Biochemist: A tyrosine on an exposed strand marks this site, offering both backbone hydrogen bonds and an aromatic ring. It belongs to our target, coenzyme PQQ synthesis protein D (PqqD) from Chitinophaga.

The target is: MSESVQTSLCKETIVRRNERNFLVSRIGEEVVLMDIHNGQYIGLNAVGSAIWEKLEQPVAIHDVVNALMQEYAISMQLCEQETLLFLQKMMQHRMLIVD

The starting 94-residue minibinder is: MTLKEKLREAVERLEALSEEDRKGNAEVALEIFKLLVEGDKEEELKALPEEYRSLLEEPYPVFKGESKEPIELIVFPIDDFKKGVLAYAKKVIQ

The two are predicted to dock like this:
Amino acid sequence: MSESVQTSLCKETIVRRNERNFLVSRIGEEVVLMDIHNGQYIGLNAVGSAIWEKLEQPVAIHDVVNALMQEYAISMQLCEQETLLFLQKMMQHRMLIVD
Amino acid sequence: MTLKEKLREAVERLEALSEEDRKGNAEVALEIFKLLVEGDKEEELKALPEEYRSLLEEPYPVFKGESKEPIELIVFPIDDFKKGVLAYAKKVIQ
Repeated sequence: MSESVQTSLCKETIVRRNERNFLVSRIGEEVVLMDIHNGQYIGLNAVGSAIWEKLEQPVAIHDVVNALMQEYAISMQLCEQETLLFLQKMMQHRMLIVD
Repeated sequence: MTLKEKLREAVERLEALSEEDRKGNAEVALEIFKLLVEGDKEEELKALPEEYRSLLEEPYPVFKGESKEPIELIVFPIDDFKKGVLAYAKKVIQ
């Protein structure tokens, strides 16, 4: 019986990055992942890579947002919106573990 | 070793790999990419052809996709990545 409810990410959700099955490398400030199983190159820009680095240990999404606001001049609302969208993309590509 | 020598050795290793060794191909292609981007610091950048230097300002022009979002995650085939870095490396080696 698999009641796989689609995971809904919100500011209280605890997440961490999933490195399993990826070759991960850093080129300058940018993270590159090679998904060998699916034959895909995945590239993150500087901000996406900064989020990736903050996900090394389990962390609440609102803590990620707060950390980003200390690094970038951005409103809380916009930062949270863009971070959630990016984390949903990470989940789509199996790059995210939701606790 | 010079950039050209490092690239020549890596290209030879990549071309010697079986196409079925997807992990090996990805690892060596990524090594070549790192050499093209990070190994071209100050002095080695002066040794590159002019047209290649402009590509270093956007190290992922072929692989970046069309997204202009402030937080970008781009995805495309490893085979295309391999072909691109191999073509660039061979141009640098000449």

How do they meet?

Structural biologist: Every structure and outcome here is a computed prediction, with no laboratory measurement behind it. The binder's first strand pairs with the target strand carrying Tyr41. Binder Ile71 and Leu73 rest against a hydrophobic patch around target Phe86, while the binder's second helix covers the target's sheet.

Biochemist: What if the binder changes glutamate 27 to isoleucine, tyrosine 60 to histidine, leucine 73 to lysine and valine 75 to alanine?

Structural biologist: Predicted affinity decreases, and no reliable pose emerges. Lysine brings charge where Leu73 meets target Ile42, Leu44 and Phe86, and alanine shortens a side chain touching target His93. Either could hurt, but neither is isolated.

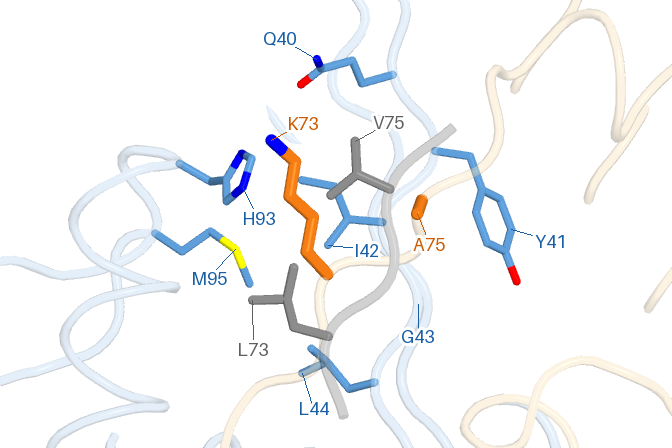
Leucine 73 to lysine and valine 75 to alanine, overlaid on the parent pose near target Ile42 and His93, with old side chains gray, new ones orange and target residues blue. Each close-up shows one of several predicted models, with close polar atoms joined by dashes; only those that persist from model to model count as bonds in the text.

Biochemist: And leucine 30 to tryptophan, in the second helix?

Structural biologist: That is predicted to be harmful. Leu30 fits against target Ser25, Val32 and Met34. The mutant cannot be placed confidently, perhaps because the indole is too bulky.

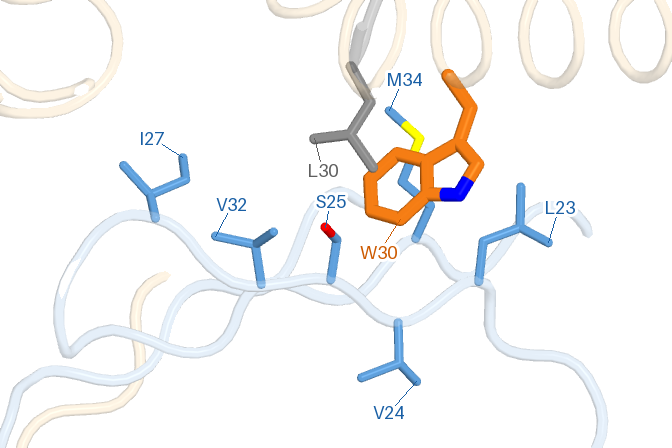
Leucine 30 to tryptophan, near target Ser25, Val32 and Met34.

Biochemist: What about valine 75 to isoleucine, in the strand?

Structural biologist: It is predicted to be harmless, but no gain, so valine stays. Both branched side chains touch target Gln40, Ile42 and His93, though neighboring binder residues lose some packing.

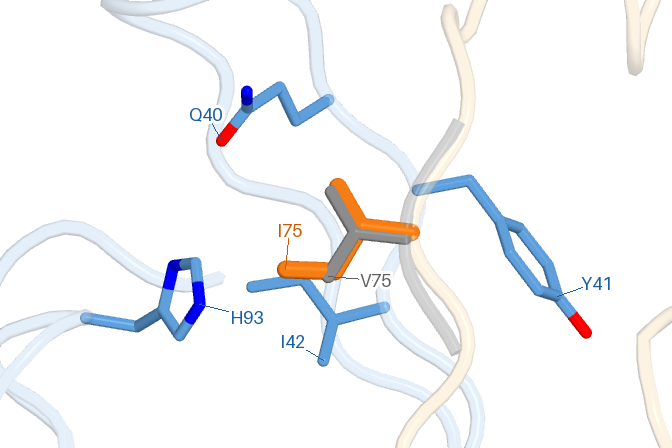
Valine 75 to isoleucine, beside target Gln40, Ile42 and His93.

Biochemist: Take lysine 23 to leucine, isoleucine 71 to valine, isoleucine 74 to leucine and valine 75 to tyrosine.

Structural biologist: This mutant underperforms in silico, with an uncertain pose. Valine may underfill Ile71's place against target Val47, Ile51 and Phe86, or tyrosine may crowd the paired strands.

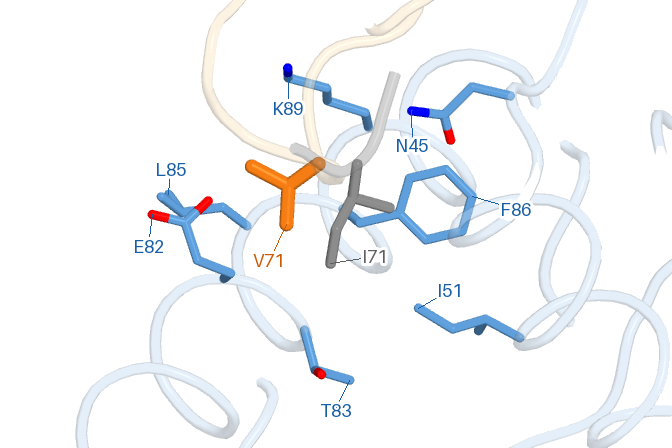
Isoleucine 71 to valine, overlaid on the parent pose near target Ile51 and Phe86.

Biochemist: How about glutamate 27 to lysine, leucine 30 to phenylalanine, glutamate 69 to methionine and leucine 73 to aspartate?

Structural biologist: They are predicted to diminish binding, and the docking is unresolved. Burying a carboxylate in Leu73's largely hydrophobic surroundings is a plausible cost, though the other swaps may contribute.

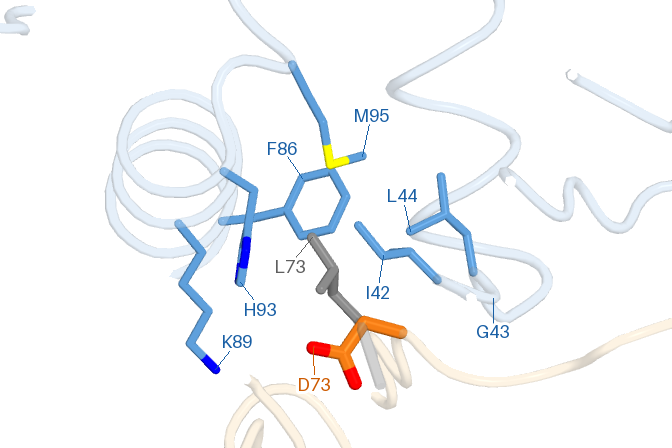
Leucine 73 to aspartate, near target Ile42, Leu44 and Phe86.

Biochemist: And leucine 30 to threonine?

Structural biologist: Predicted affinity decreases, without a dependable pose. Small, polar threonine probably covers target Val32 and Met34 poorly. Together with tryptophan, it suggests this spot suits a medium-sized hydrophobic residue.

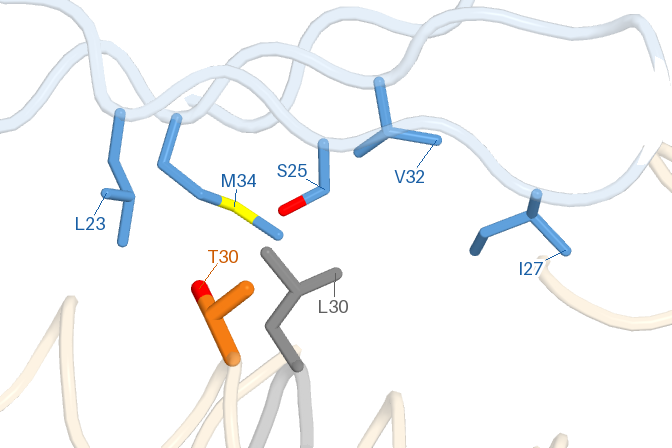
Leucine 30 to threonine, near target Val32 and Met34.

Biochemist: What does glutamate 69 to aspartate do, in the loop before the strand?

Structural biologist: It is predicted to be helpful and joins the parent sequence. Glu69 only grazes target Asn45, and the shorter Asp69 has no consistent partner, so contacts don't explain the gain.

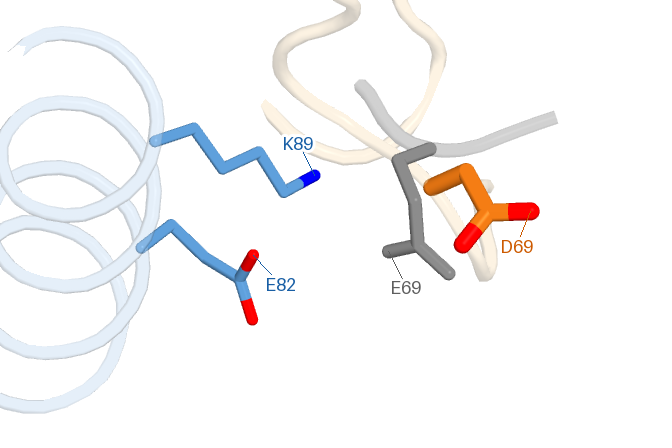
Glutamate 69 to aspartate, with target Glu82 and Lys89.

Biochemist: Consider valine 37 to isoleucine, proline 70 to isoleucine, isoleucine 71 to methionine and glutamate 72 to leucine.

Structural biologist: Predicted affinity decreases sharply, and the binder's placement becomes unclear. In the parent, the backbones of Pro70 and Glu72 hydrogen-bond to target Asn45. Losing proline's rigidity while changing its neighbors may unsettle that loop.

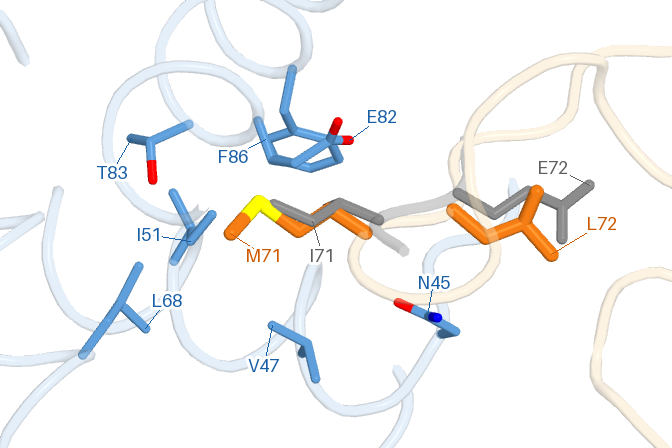
Isoleucine 71 to methionine and glutamate 72 to leucine, near target Asn45 and Phe86.

Biochemist: And leucine 56 to alanine, in the fourth helix?

Structural biologist: It underperforms in silico, with no trustworthy pose. Leu56 has no lasting target contact to lose; it may instead support the binder's own fold.

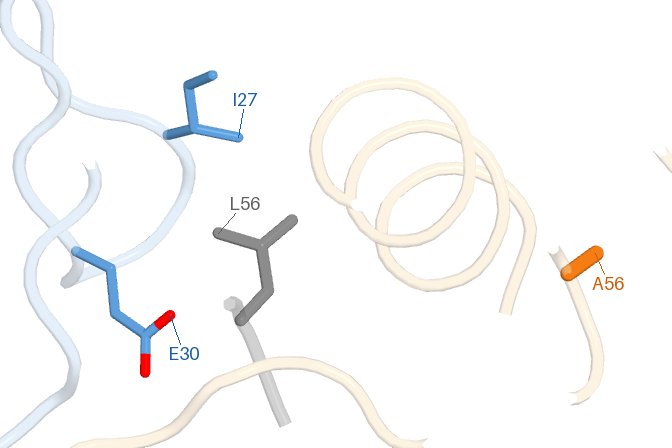
Leucine 56 to alanine, overlaid on the parent pose, with target Ile27 and Glu30.

Biochemist: What about lysine 23 to glutamate, glutamate 27 to methionine, valine 62 to phenylalanine and isoleucine 78 to methionine?

Structural biologist: Predicted affinity increases greatly, and all four enter the parent sequence. Glu23 settles against target Leu23 and Ile36, which lysine only brushes. Position 27 trades target Leu23 for Met34. Phe62 reaches target Gly43, Leu44 and Asn45, where valine makes no steady contact, and Met78 adds target Ile36.

Binder Ala26 also gains target Met34 and Tyr41, while binder Lys34 and Val37 let go. Broader nonpolar packing probably helps, but no single swap can take the credit.

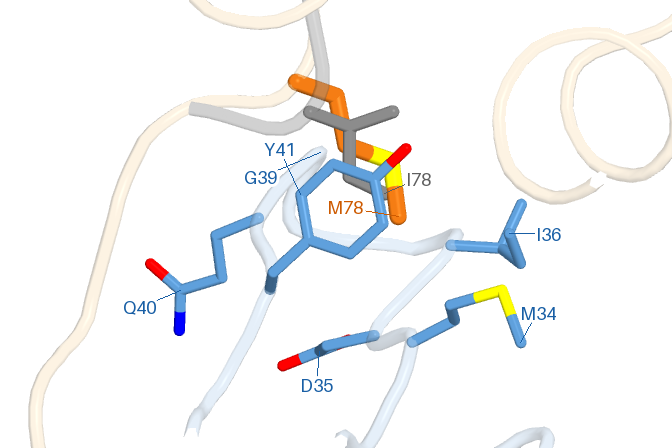
Isoleucine 78 to methionine, near target Met34, Ile36 and Tyr41.

Biochemist: Take alanine 26 to valine, methionine 27 to tryptophan, glutamate 72 to serine and phenylalanine 76 to valine.

Structural biologist: The combination is predicted to be very harmful. Trp27 adds target Leu23 and Ser25, and Ser72 gains a hydrogen bond to target Asn45. But position 76 stops packing against target Tyr41, and binder Phe62 loses target Leu44 and Asn45. Those losses may outweigh the gains.

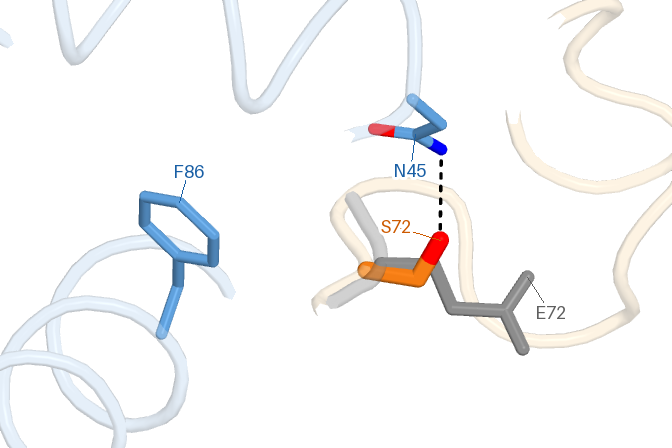
Glutamate 72 to serine, with target Asn45 and Phe86.

Biochemist: And phenylalanine 63 to lysine, in the fourth helix?

Structural biologist: It is predicted to diminish binding greatly. Phe63 covers target Ile27, Glu30 and Val32, whereas lysine finds no stable partner, not even that glutamate. The patch seems to favor a hydrophobic cover.

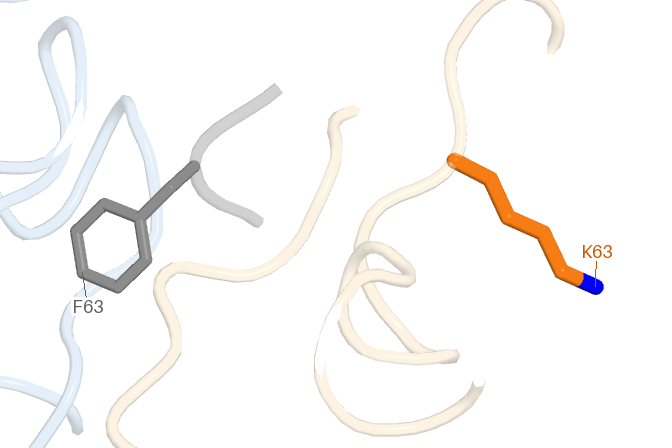
Phenylalanine 63 to lysine, with the parent overlaid on the new pose and no target residue close enough to draw.

Biochemist: What does glutamate 23 to serine do, in the second helix?

Structural biologist: Predicted affinity decreases steeply. Serine loses target Leu23 and scarcely reaches target Ile36, which binder Arg22 also releases. Glutamate's length may matter, although the longer lysine only grazes these residues, so charge could contribute too.

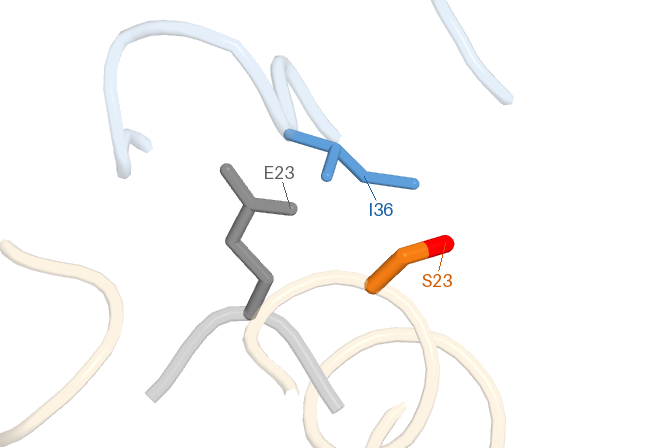
Glutamate 23 to serine near target Ile36, with the parent overlaid on the new pose.

Biochemist: How about phenylalanine 76 to isoleucine, in the strand?

Structural biologist: It underperforms badly in silico. As with valine, the backbone bond to target Tyr41 survives but the packing disappears. A branched aliphatic side chain apparently cannot replace the ring.

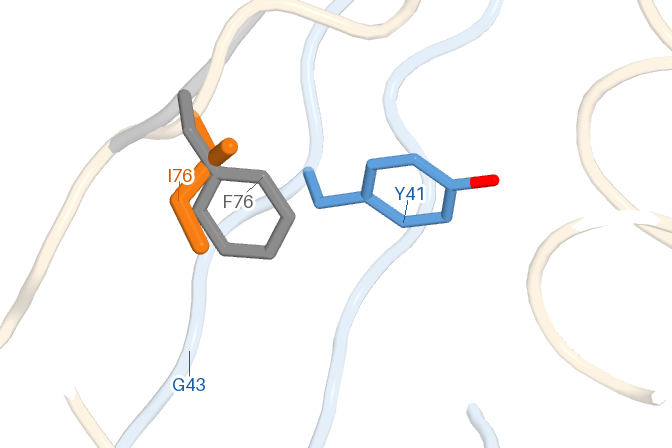
Phenylalanine 76 to isoleucine, with target Tyr41 and Gly43.

Biochemist: Consider serine 18 to proline, phenylalanine 62 to valine, isoleucine 71 to phenylalanine and glutamate 72 to histidine.

Structural biologist: Together they are predicted to be strongly harmful. Phe71 adds target Thr83, but Val62 gives up the ring's packing and His72 loses a hydrogen bond to target Asn45. A looser hold around that asparagine may be responsible.

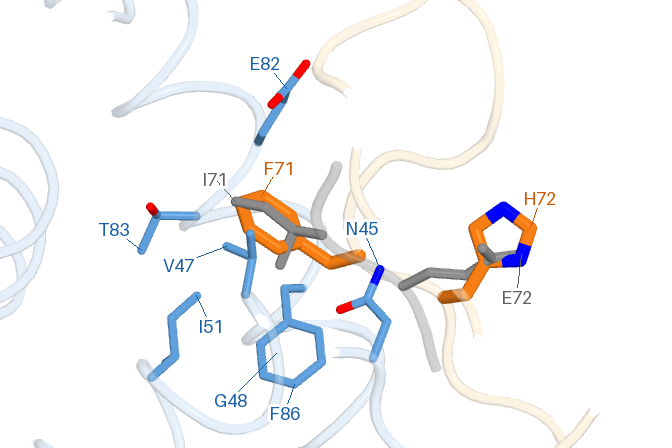
Isoleucine 71 to phenylalanine and glutamate 72 to histidine, near target Asn45, Thr83 and Phe86.

Biochemist: And arginine 22 to glutamine, methionine 27 to isoleucine, isoleucine 71 to methionine and methionine 78 to valine?

Structural biologist: Predicted affinity decreases greatly. Gln22 only skims target Ile36, Met71 leaves target Val47 and Ile51, and Val78 keeps only target Tyr41, losing the backbone bond to target Gly39. Both ends of the binder's strand appear to loosen.

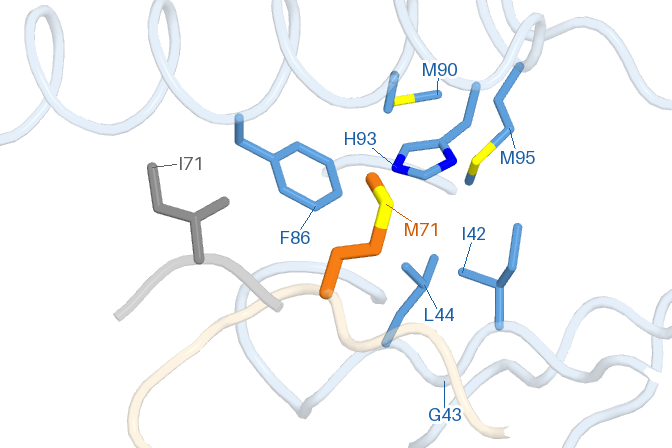
Isoleucine 71 to methionine near target Phe86 and Met90, with the parent overlaid on the new pose.

Biochemist: What about alanine 26 to valine, leucine 30 to aspartate, isoleucine 71 to valine and proline 77 to asparagine?

Structural biologist: This mutant underperforms severely in silico and has no clear pose. Aspartate puts charge where Leu30 meets target Val32, Met34 and Tyr41, a likely penalty, though inseparable from the other swaps.

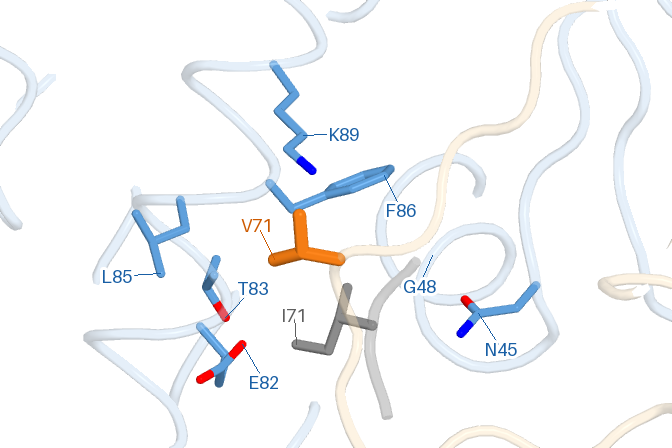
Isoleucine 71 to valine, near target Glu82 and Phe86.

Biochemist: Which design comes out best, and what does this target want?

Structural biologist: The best carries Glu23, Met27, Phe62, Asp69 and Met78. It far outperforms the start in silico, with a confidently predicted interface.

Its sequence is: MTLKEKLREAVERLEALSEEDREGNAMVALEIFKLLVEGDKEEELKALPEEYRSLLEEPYPFFKGESKDPIELIVFPMDDFKKGVLAYAKKVIQ

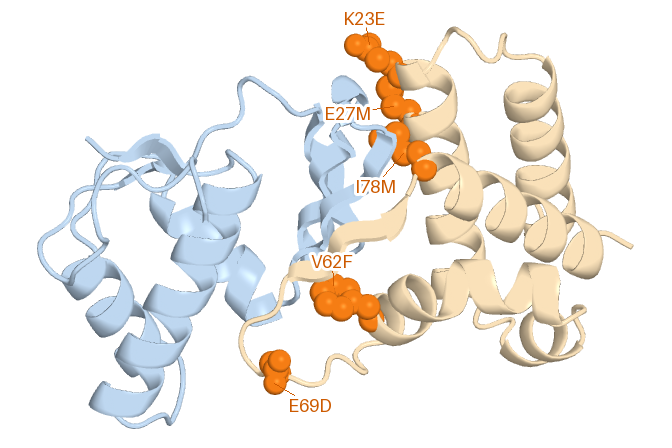
The final complex, with the target pale blue, the binder pale orange and side chains that differ from the start as orange spheres.

Structural biologist: The predictions favor a binder backbone that pairs with target Gly39, Tyr41, Gly43 and Asn45, flanked by hydrophobic packing. Single swaps in the binder support aromatic rings at 63 and 76, a medium-sized leucine at 30, glutamate over serine at 23, and valine or isoleucine at 75. They also favor Leu56 and Asp69, for less clear reasons.

Binder Met27, Phe62, Ile71, Leu73 and Met78 supply further nonpolar packing, though their evidence comes from contacts and grouped swaps. The predictions argue against putting charge at 30, 63 or 73, shrinking the side chains that reach the target's sheet, or changing much of the loop at 70 to 72 at once.